# Reshaping a nanobody against a bacterial four helix bundle

The starting design was a 119-residue nanobody that sat against a bacterial four helix bundle protein, touching it with all three CDR loops and part of its framework.

Target sequence: MSKAQLEISNIKTKMSNEVQITKHKFDLEERTSIFAEEVIDFLKLLGSNPINRILISQLTRSACSIGANYMEADAAESKKDFKHKISICKKEAKETRHWLRMVAKANPDYQEKCRQLWREAHELLLIFSTILKK

Starting nanobody: QVQLQESGGGLVQPGGSLRLSCAASGFDLGLSYMSWVRQAPGEGREWVSTIRFSGGRTYYADSVKGRFTIARDNVKNTLYLLMDSLKSDDTAVYYCARLLFGSGRFDYWGQGTQVTVSS

In silico complex, binder last:
């Protein structure tokens, strides 16, 4: 099943059988990758100025690091190493929320898009927090 | 304040065509994932189509592939569903909804527009 078909399949399941929260290893890997892609494409729309150049650099790093560290957690050799990598994912998600708030401040016309991205970063933070409690 | 308002529904014969519109306000439609979802009488809601922000890719339920086209006009801030080769099975209320990417939940819905395919 392609990346796009997997996303659509998940949507259909929720609509046809009432909402179920299904967490799969592949779902989270894909979900963090999609988040980074959305951030990257959004950042391409920002105006070029010294403030935005700094914010683009910081947000790109933190947003992409969520998925990168999750991929390392997926390859972990121990439960301790796995949890350590997930804690980094959590920290990067938290930092990403901060940079989105800064981007919204510097770019008021994009406040609603920043809120959409912030909500997903927050969802990811909650998912990683839940994983760490297990 | 986010608002979605559908229009363009109506009565059409099998094999006919319709274009549904969804006017959005309170956000940039072109920066969001937008979906069409339908609900037939006595049934649950069925996802129809989605257009994503990144890359502008489009996705369709198997039941409508090749017959329906999702499109958007970012200048008018309007989402469209172009429906061709309509069948009686397509009879439903059609909703425009904003999709929260990642989670797969819909956070805003329009009021719906009725499509009836009847001979």
């Amino acid at each position: 099943m392609s990346k796009a078909q997997l996303e659509i399949s998940n949507i259909k399941t929720k609509m046809s059988n009432e909402v179920q929260i299904t967490k799969h290893k592949f779902d989270l890997e894909e979900r963090t990758s999609i988040f980074a892609e959305e951030v990257i494409d959004f950042l391409k729309l920002l105006g070029s100025n010294p403030i935005n150049r700094i914010l683009i650099s910081q947000l790109t790093r933190s947003a992409c690091s969520i998925g990168a560290n999750y991929m390392e957690a997926d390859a972990a050799e121990s439960k301790k190493d796995f949890k350590h990598k997930i804690s980094i994912c959590k920290k990067e998600a938290k930092e990403t929320r901060h940079w989105l708030r800064m981007v919204a401040k510097a770019n008021p016309d994009y406040q609603e898009k920043c809120r959409q991205l912030w909500r997903e970063a927050h969802e990811l933070l909650l998912i990683f927090s839940t994983i760490l409690k297990k | 304040q986010v608002q979605l308002q559908e229009s363009g529904g109506g009565l059409v014969q099998p094999g006919g065509s319709l274009r549904l519109s969804c006017a959005a306000s309170g956000f940039d439609l072109g920066l969001s994932y937008m979906s069409w979802v339908r609900q037939a009488p006595g049934e649950g809601r069925e996802w129809v189509s989605t257009i994503r922000f990144s890359g502008g890719r489009t996705y369709y339920a198997d039941s409508v592939k090749g017959r329906f086209t999702i499109a958007r006009d970012n200048v008018k801030n309007t989402l469209y569903l172009l429906m061709d080769s309509l069948k009686s099975d397509d009879t439903a209320v059609y909703y425009c909804a904003r999709l929260l990417f990642g989670s797969g939940r819909f956070d805003y819905w329009g009021q719906g527009t009725q499509v009836t395919v009847s001979s």

Residues are numbered sequentially along each chain, not by an antibody scheme. CDR1 reached the target's Glu38, Tyr110, Lys113 and Gln116, while CDR2 lay along the helix running from Glu37 to Leu45. CDR3 placed Phe101 between helices and paired charged side chains with the target's Glu112, Arg119 and Glu123.

All structures and binding outcomes here were computed, and none was measured. Each trial mutated the best design so far, called the template.

## Trial 1: S32E

S32E made the modelled interaction far weaker. In CDR1, Ser32 had hydrogen-bonded to the target's Gln116, whereas the glutamate variant could not be placed reliably. A longer, negatively charged side chain may fit poorly where a small neutral one sufficed.

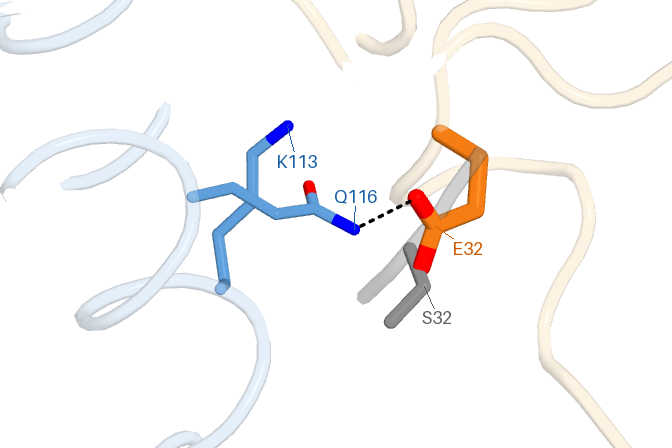
S32E, with the old side chain in gray, the new one in orange, and target residues Lys113 and Gln116 in blue. Here and below, any dashes link polar atoms that lie close in one sampled model; a bond that most other predictions lack is treated as absent in the text.

## Trial 2: F101G/G102A

The CDR3 pair F101G/G102A was expected to hurt binding badly. Phe101 had rested against the target's Phe35, Glu38, Leu117 and Glu120, and the backbone of Gly102 had bonded to target Arg31. No dependable pose emerged. Removing the ring plausibly left a partly hydrophobic patch uncovered, though the alanine may also have contributed.

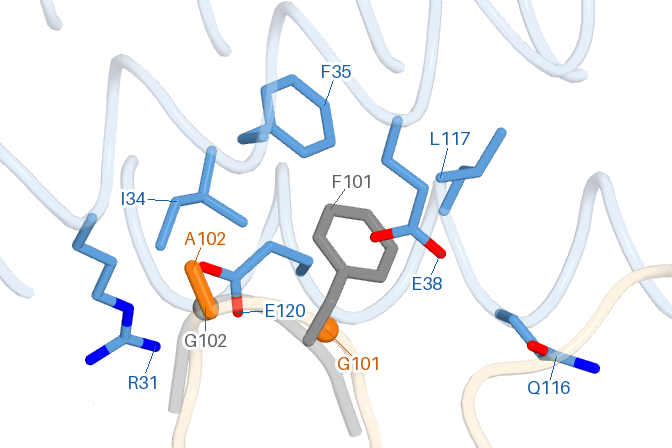
F101G/G102A near target residues Arg31, Phe35, Leu117 and Glu120.

## Trial 3: F101H/G102D

With F101H/G102D, the modelled interaction became much weaker. These mutations put a polar ring where Phe101 had met the target's Phe35 and Leu117, and a charge on the neighbouring glycine. The resulting pose was uncertain, so poor hydrophobic packing by histidine is only a possible explanation.

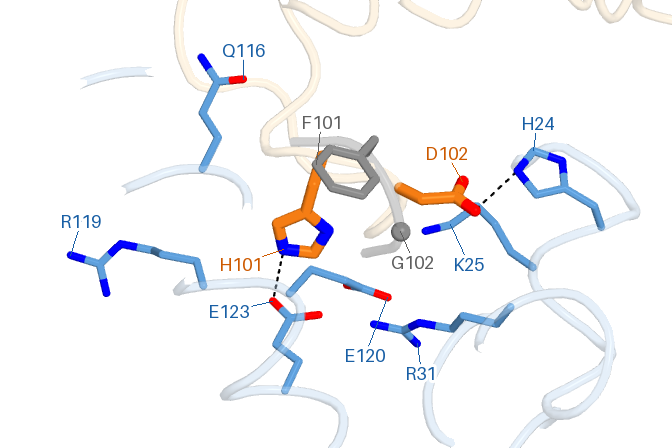
F101H/G102D with target residues including Arg31, Gln116 and Glu120.

## Trial 4: Y33T/R105W

Combining Y33T and R105W sharply weakened the modelled interaction. Tyr33 in CDR1 had leaned on and hydrogen-bonded to the target's Glu38, while Arg105 in CDR3 had formed a salt bridge with target Glu123. Threonine has less reach and tryptophan has no charge, but the variant lacked a trustworthy pose and neither mutation could be singled out.

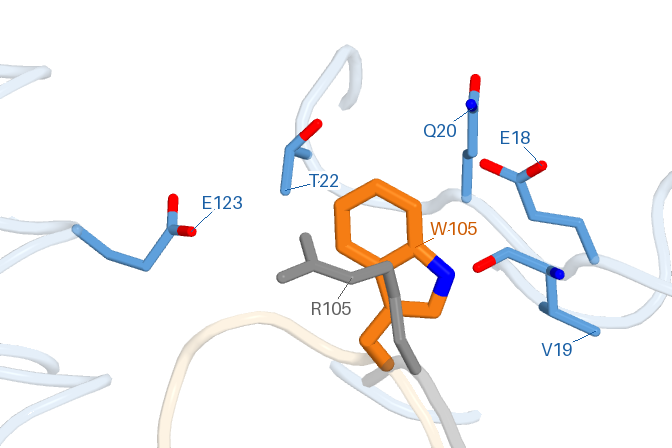
R105W with target residues Glu18, Gln20, Thr22 and Glu123.

## Trial 5: D107W

On its own, D107W was expected to hurt a great deal. Asp107, at the end of CDR3, had paired with the target's Arg119, and the mutant found no convincing position on the target. Tryptophan removes that charge and needs much more room, so it may have disturbed the loop as well as the salt bridge.

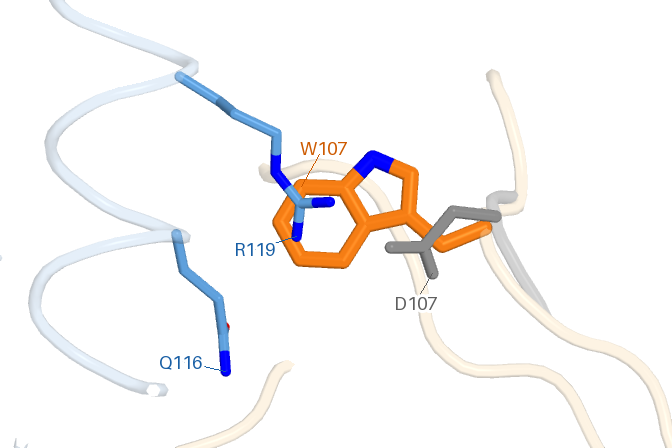
D107W laid onto the template's pose, beside target residues Gln116 and Arg119.

## Trial 6: L99Q/F101M

L99Q/F101M made the modelled interaction stronger and became the template. In CDR3, Leu99 had contacted the target's Ile11, whereas Gln99 only grazed its His24. Met101 kept the packing against target Glu38, Leu117 and Glu120, though not Phe35.

The nanobody also shifted. Its Tyr59 met target Phe26 and its Phe106 met target Ile21, while its Tyr33 lost the hydrogen bond to Glu38 and its Trp47 left Ile11. Flexible, hydrophobic methionine may have suited this new seating, but the gain belonged to the pair.

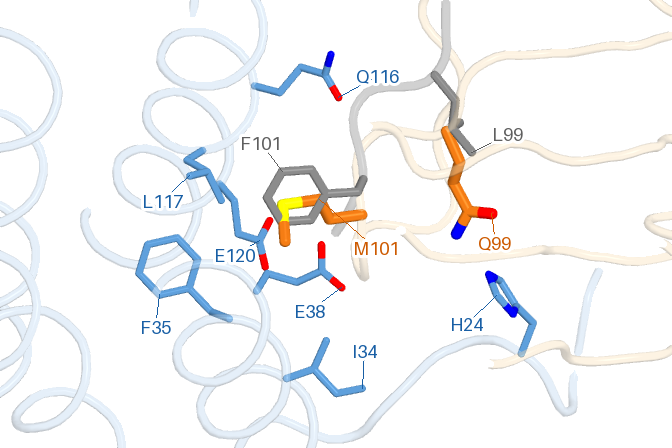
L99Q/F101M with target residues including His24, Glu38, Leu117 and Glu120.

## Trial 7: F53W

The modelled interaction got far weaker with F53W. Phe53 in CDR2 had nestled among the target's Glu38, Asp41, Phe42, Leu45 and Lys113. Tryptophan kept those neighbours and added a hydrogen bond to Glu38. However, the nanobody moved, its Ser54 lost a backbone hydrogen bond to Glu38, and its Tyr59 left target Phe26. The larger ring probably fitted only at a cost to nearby contacts.

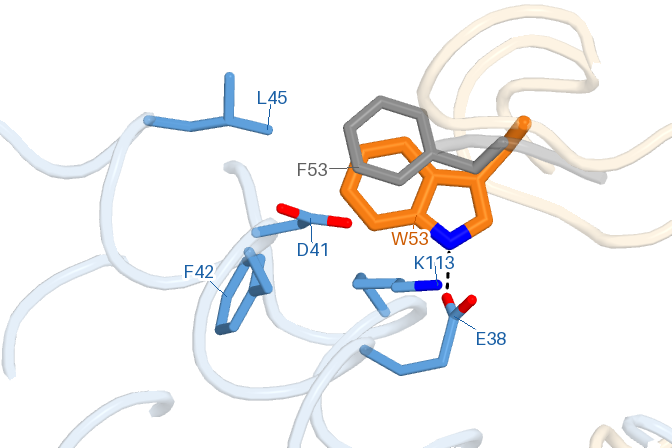
F53W, with the old binder laid onto the new pose, among target residues Glu38, Asp41, Phe42, Leu45 and Lys113.

## Trial 8: L31W/M101Y

L31W/M101Y was expected to hurt severely. Leu31 in CDR1 had lain against the target's Tyr110 and Lys113, with a backbone hydrogen bond to the lysine, and Met101 had covered target Leu117 and its neighbours. Both replacements are bulkier, so crowding is plausible, but there was no reliable structure to confirm it.

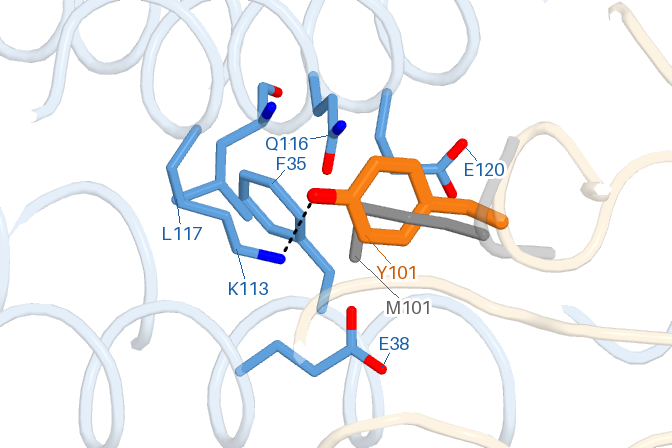
M101Y near target residues Phe35, Glu38, Leu117 and Glu120.

## Trial 9: S32G/Y59S

After S32G/Y59S, the modelled interaction was much weaker. Glycine removed the hydroxyl from Ser32, the partner of target Gln116, and serine removed the CDR2 ring that had touched target Phe26. The variant's placement was unresolved. Lost contacts or a floppier CDR1 could have been responsible.

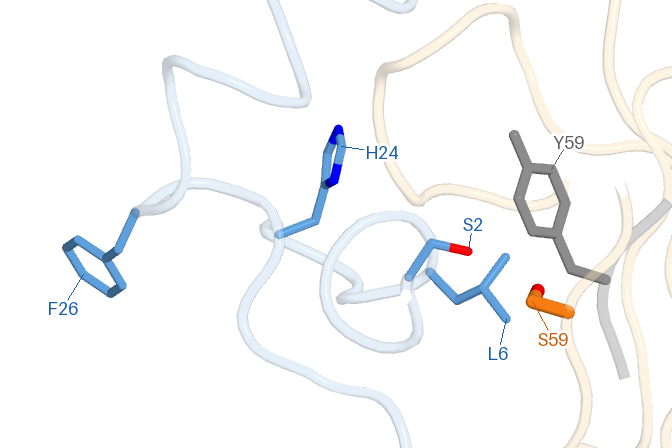
Y59S with target residues Ser2, Leu6, His24 and Phe26.

## Trial 10: Y33K/Y59R

Y33K/Y59R was expected to help, and both mutations were carried forward. Tyr33 had rested on the target's Glu38 and Tyr59 on its Phe26, yet neither new side chain held a lasting contact. As the pose shifted, binder Gly102 gained a backbone hydrogen bond to target Arg31, and binder Phe106 left target Ile21. These contacts do not explain the gain, although extra positive charge near an acidic helix might have contributed.

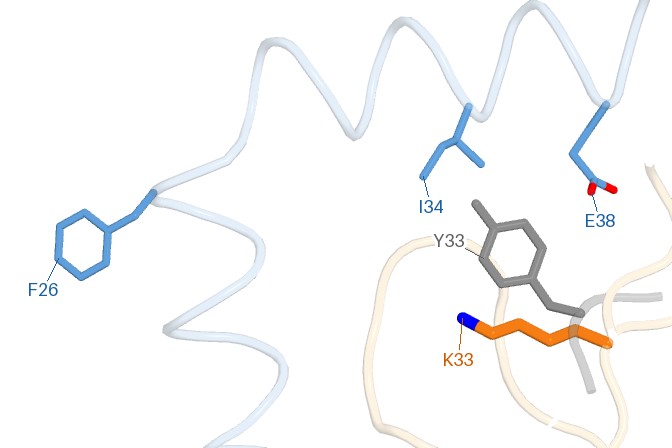
Y33K with target residues Phe26, Ile34 and Glu38.

## Trial 11: K33W

K33W strengthened the modelled interaction and entered the template. Where lysine had found no stable partner, Trp33 packed against the target's Ile34 and Glu38 and hydrogen-bonded to the glutamate. The pose moved again, breaking the bond between binder Gly102 and target Arg31. An indole offers both a broad nonpolar face and an NH donor, which likely suited an isoleucine lying beside an acid.

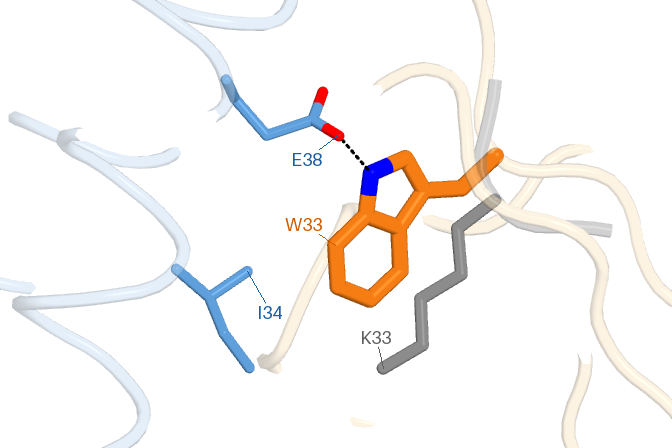
K33W beside target residues Ile34 and Glu38.

## Trial 12: L31Y/G102E

L31Y/G102E left the modelled interaction weaker. Tyr31 retained leucine's contacts and also reached the target's Leu45. Glu102 pressed against target Arg31 and Ile34, where glycine had only skimmed the surface, and binder Arg52 gained a salt bridge to target Glu37. The added contacts do not account for the decline, which might reflect loop strain or the cost of burying polar groups.

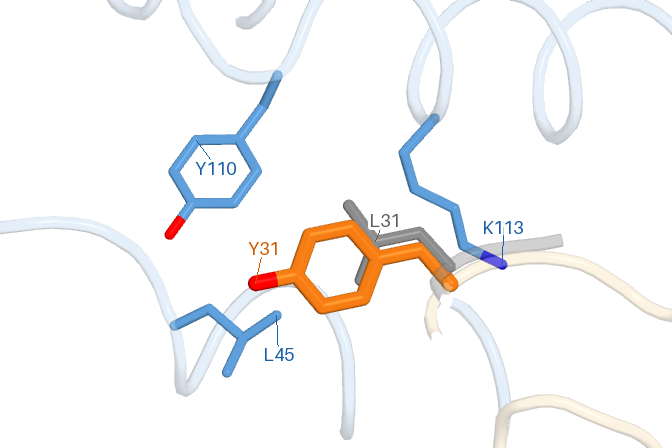
L31Y beside target residues Leu45, Tyr110 and Lys113.

## Trial 13: R98G/L100H

Together, R98G and L100H in CDR3 were expected to hurt. Arg98 had made a salt bridge with the target's Glu112 and lain against its Gln116, and glycine did neither. His100 kept leucine's contact with target Arg119, extended to Glu120 and Glu123, and hydrogen-bonded to Glu120. Those additions apparently did not make up for the missing arginine.

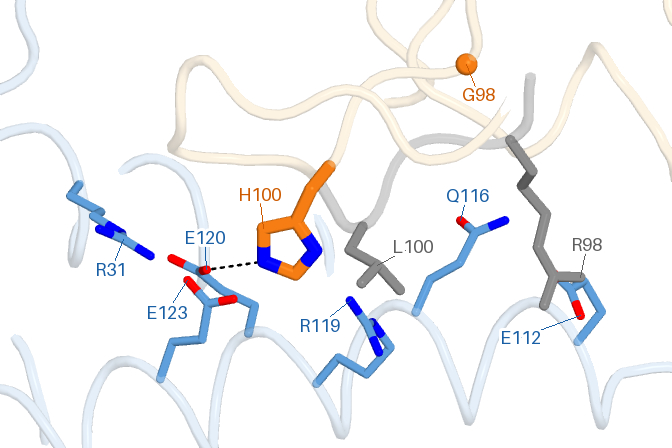
R98G/L100H with target residues including Glu112, Gln116, Arg119 and Glu120.

## Trial 14: L31F/F53W

A far weaker modelled interaction followed L31F/F53W. Phe31 added contact with the target's Leu45, and Trp53 again hydrogen-bonded to its Glu38. Binder Trp47 and Thr50 gained bonds to target His24, and binder Arg52 paired with target Glu37. However, the binder's Ser54 lost both its packing and its backbone bond with Glu38. The echo of trial 7 suggests that Trp53 was the main problem, although Phe31 was not tested alone.

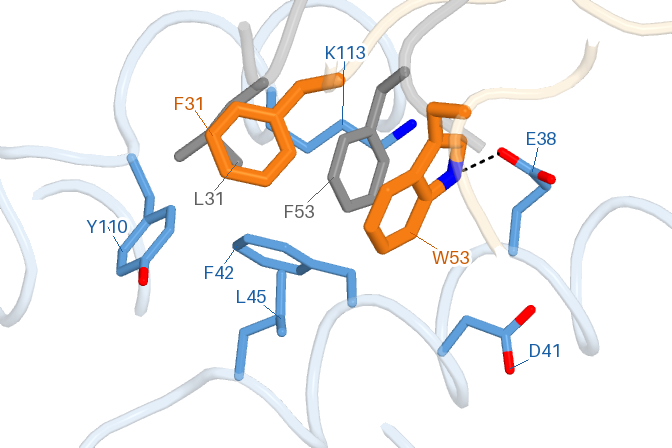
L31F/F53W among target residues including Glu38, Phe42, Leu45 and Tyr110.

## Trial 15: S54D/G102T

S54D/G102T was expected to hurt greatly. Ser54 in CDR2 had fitted against the target's Glu38 and Asp41, hydrogen-bonding to both. In the shifted pose, Asp54 instead brought a negative charge close to target Glu37 and Glu38. Thr102 touched target Phe26 and bonded to Arg31, but repulsion at the acidic helix probably outweighed any benefit.

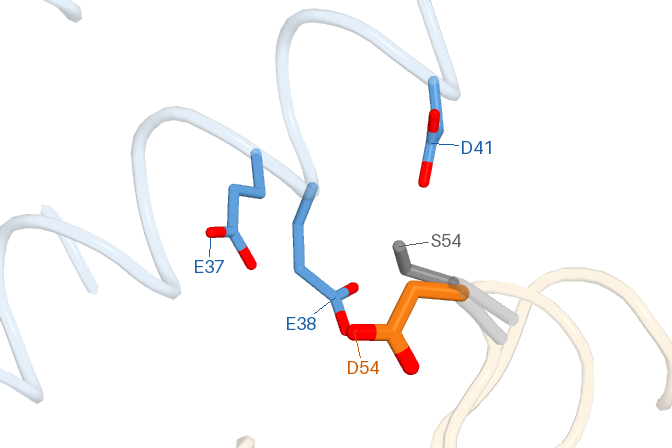
S54D, with the old binder laid onto the new pose, near target residues Glu37, Glu38 and Asp41.

## Trial 16: S32N/G102D

With S32N/G102D, the modelled interaction was essentially unchanged, and the template stayed as it was. Asn32 preserved the hydrogen bond to the target's Gln116, while Asp102 only brushed the target. Binder Arg52 gained salt bridges to target Glu37 and Glu38, and binder Ser54 bonded to the Glu37 backbone. In exchange, binder Leu31 stopped packing against target Lys113, and binder Asp107 lost its salt bridge to Arg119. Gains and losses may have cancelled.

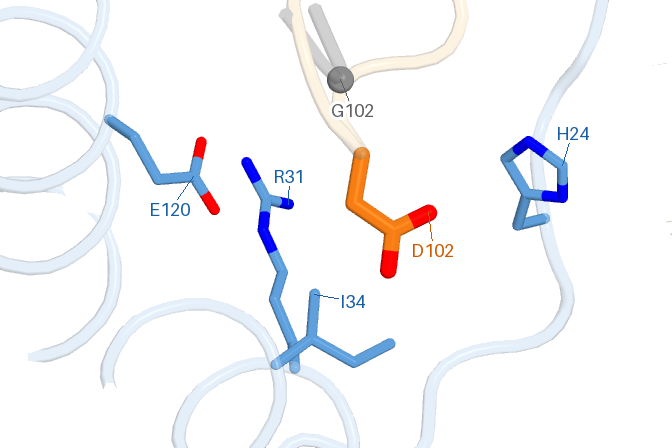
G102D with target residues His24, Arg31, Ile34 and Glu120.

## Trial 17: F53L/S54T

The modelled interaction got weaker with F53L/S54T. Leu53 still met the target's Glu38, Asp41 and Phe42 but fell short of Leu45 and Lys113. Thr54 lost serine's hydrogen bonds and scarcely reached Asp41. The binder's framework gained contacts with target Ile21 and His24, while its Arg52 left target Ile34. A looser CDR2 fit seems the likely cause, and either mutation could have contributed.

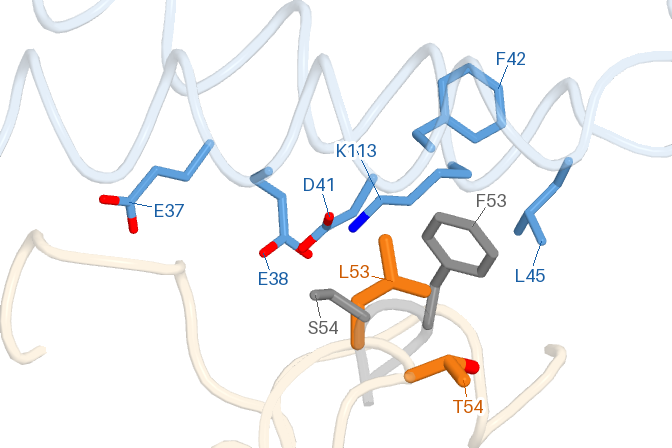
F53L/S54T near target residues Glu38, Asp41, Phe42, Leu45 and Lys113.

## Trial 18: R98Y/G104S

R98Y/G104S was expected to hurt substantially. Tyrosine could not reproduce the salt bridge from Arg98 to the target's Glu112, and serine added a side chain where Gly104 had lightly touched target Ile21. No credible pose was obtained. As in trial 13, losing the arginine is a reasonable suspect, though restricting the CDR3 backbone may also have mattered.

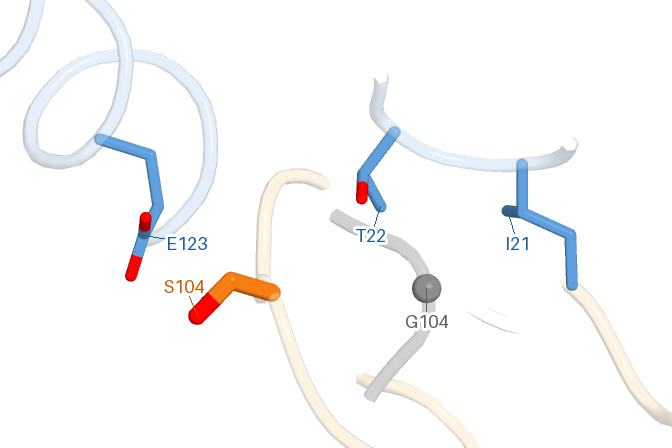
G104S laid onto the template's pose, with target residues Ile21, Thr22 and Glu123.

## The final design and what the target wants

The best design came from trial 11 and carried Y33W/Y59R/L99Q/F101M relative to the start. Its modelled interaction was far stronger than the starting design's, and its interface was predicted with confidence.

Final nanobody: QVQLQESGGGLVQPGGSLRLSCAASGFDLGLSWMSWVRQAPGEGREWVSTIRFSGGRTRYADSVKGRFTIARDNVKNTLYLLMDSLKSDDTAVYYCARQLMGSGRFDYWGQGTQVTVSS

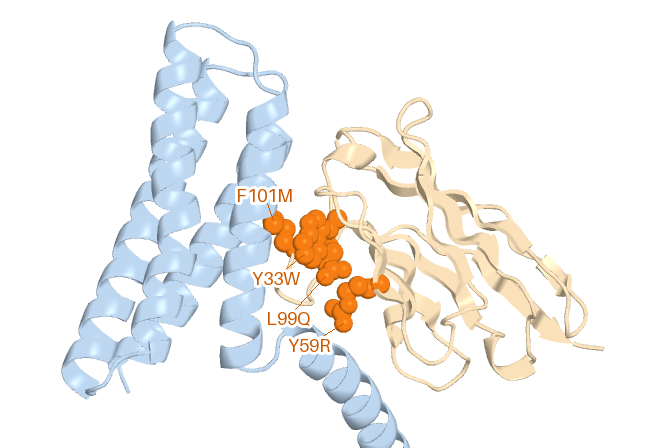
The whole final complex, with the target in pale blue, the binder in pale orange, and side chains that differ from the start as orange spheres.

The predictions favored closely fitted side chains around the target's Glu38. On the binder, that meant tryptophan at 33 to cover Ile34 and bond to Glu38, phenylalanine at 53 to reach Phe42, Leu45 and Lys113, and a small neutral serine at 54 to bond to Glu38 and Asp41. Binder Met101 supplied flexible hydrophobic packing against target Phe35 and Leu117.

Along the target helix from Glu112 to Glu123, the predictions favored complementary charges: binder Arg98 with Glu112, Asp107 with Arg119, and Arg105 with Glu123. Binder Leu31 and Leu100 rested on target Lys113 and Arg119 respectively, and a small neutral hydrogen-bonding residue at binder position 32 suited target Gln116.

The clearest things to avoid were glutamate at 32 and tryptophan at 53 or 107. Paired mutations also argued, less directly, against an acid at 54, aromatics at 31, replacing Arg98, and glycine or polar rings at 101. Extra contacts alone did not reliably improve predicted binding, especially when they came at the expense of the CDR2 fit.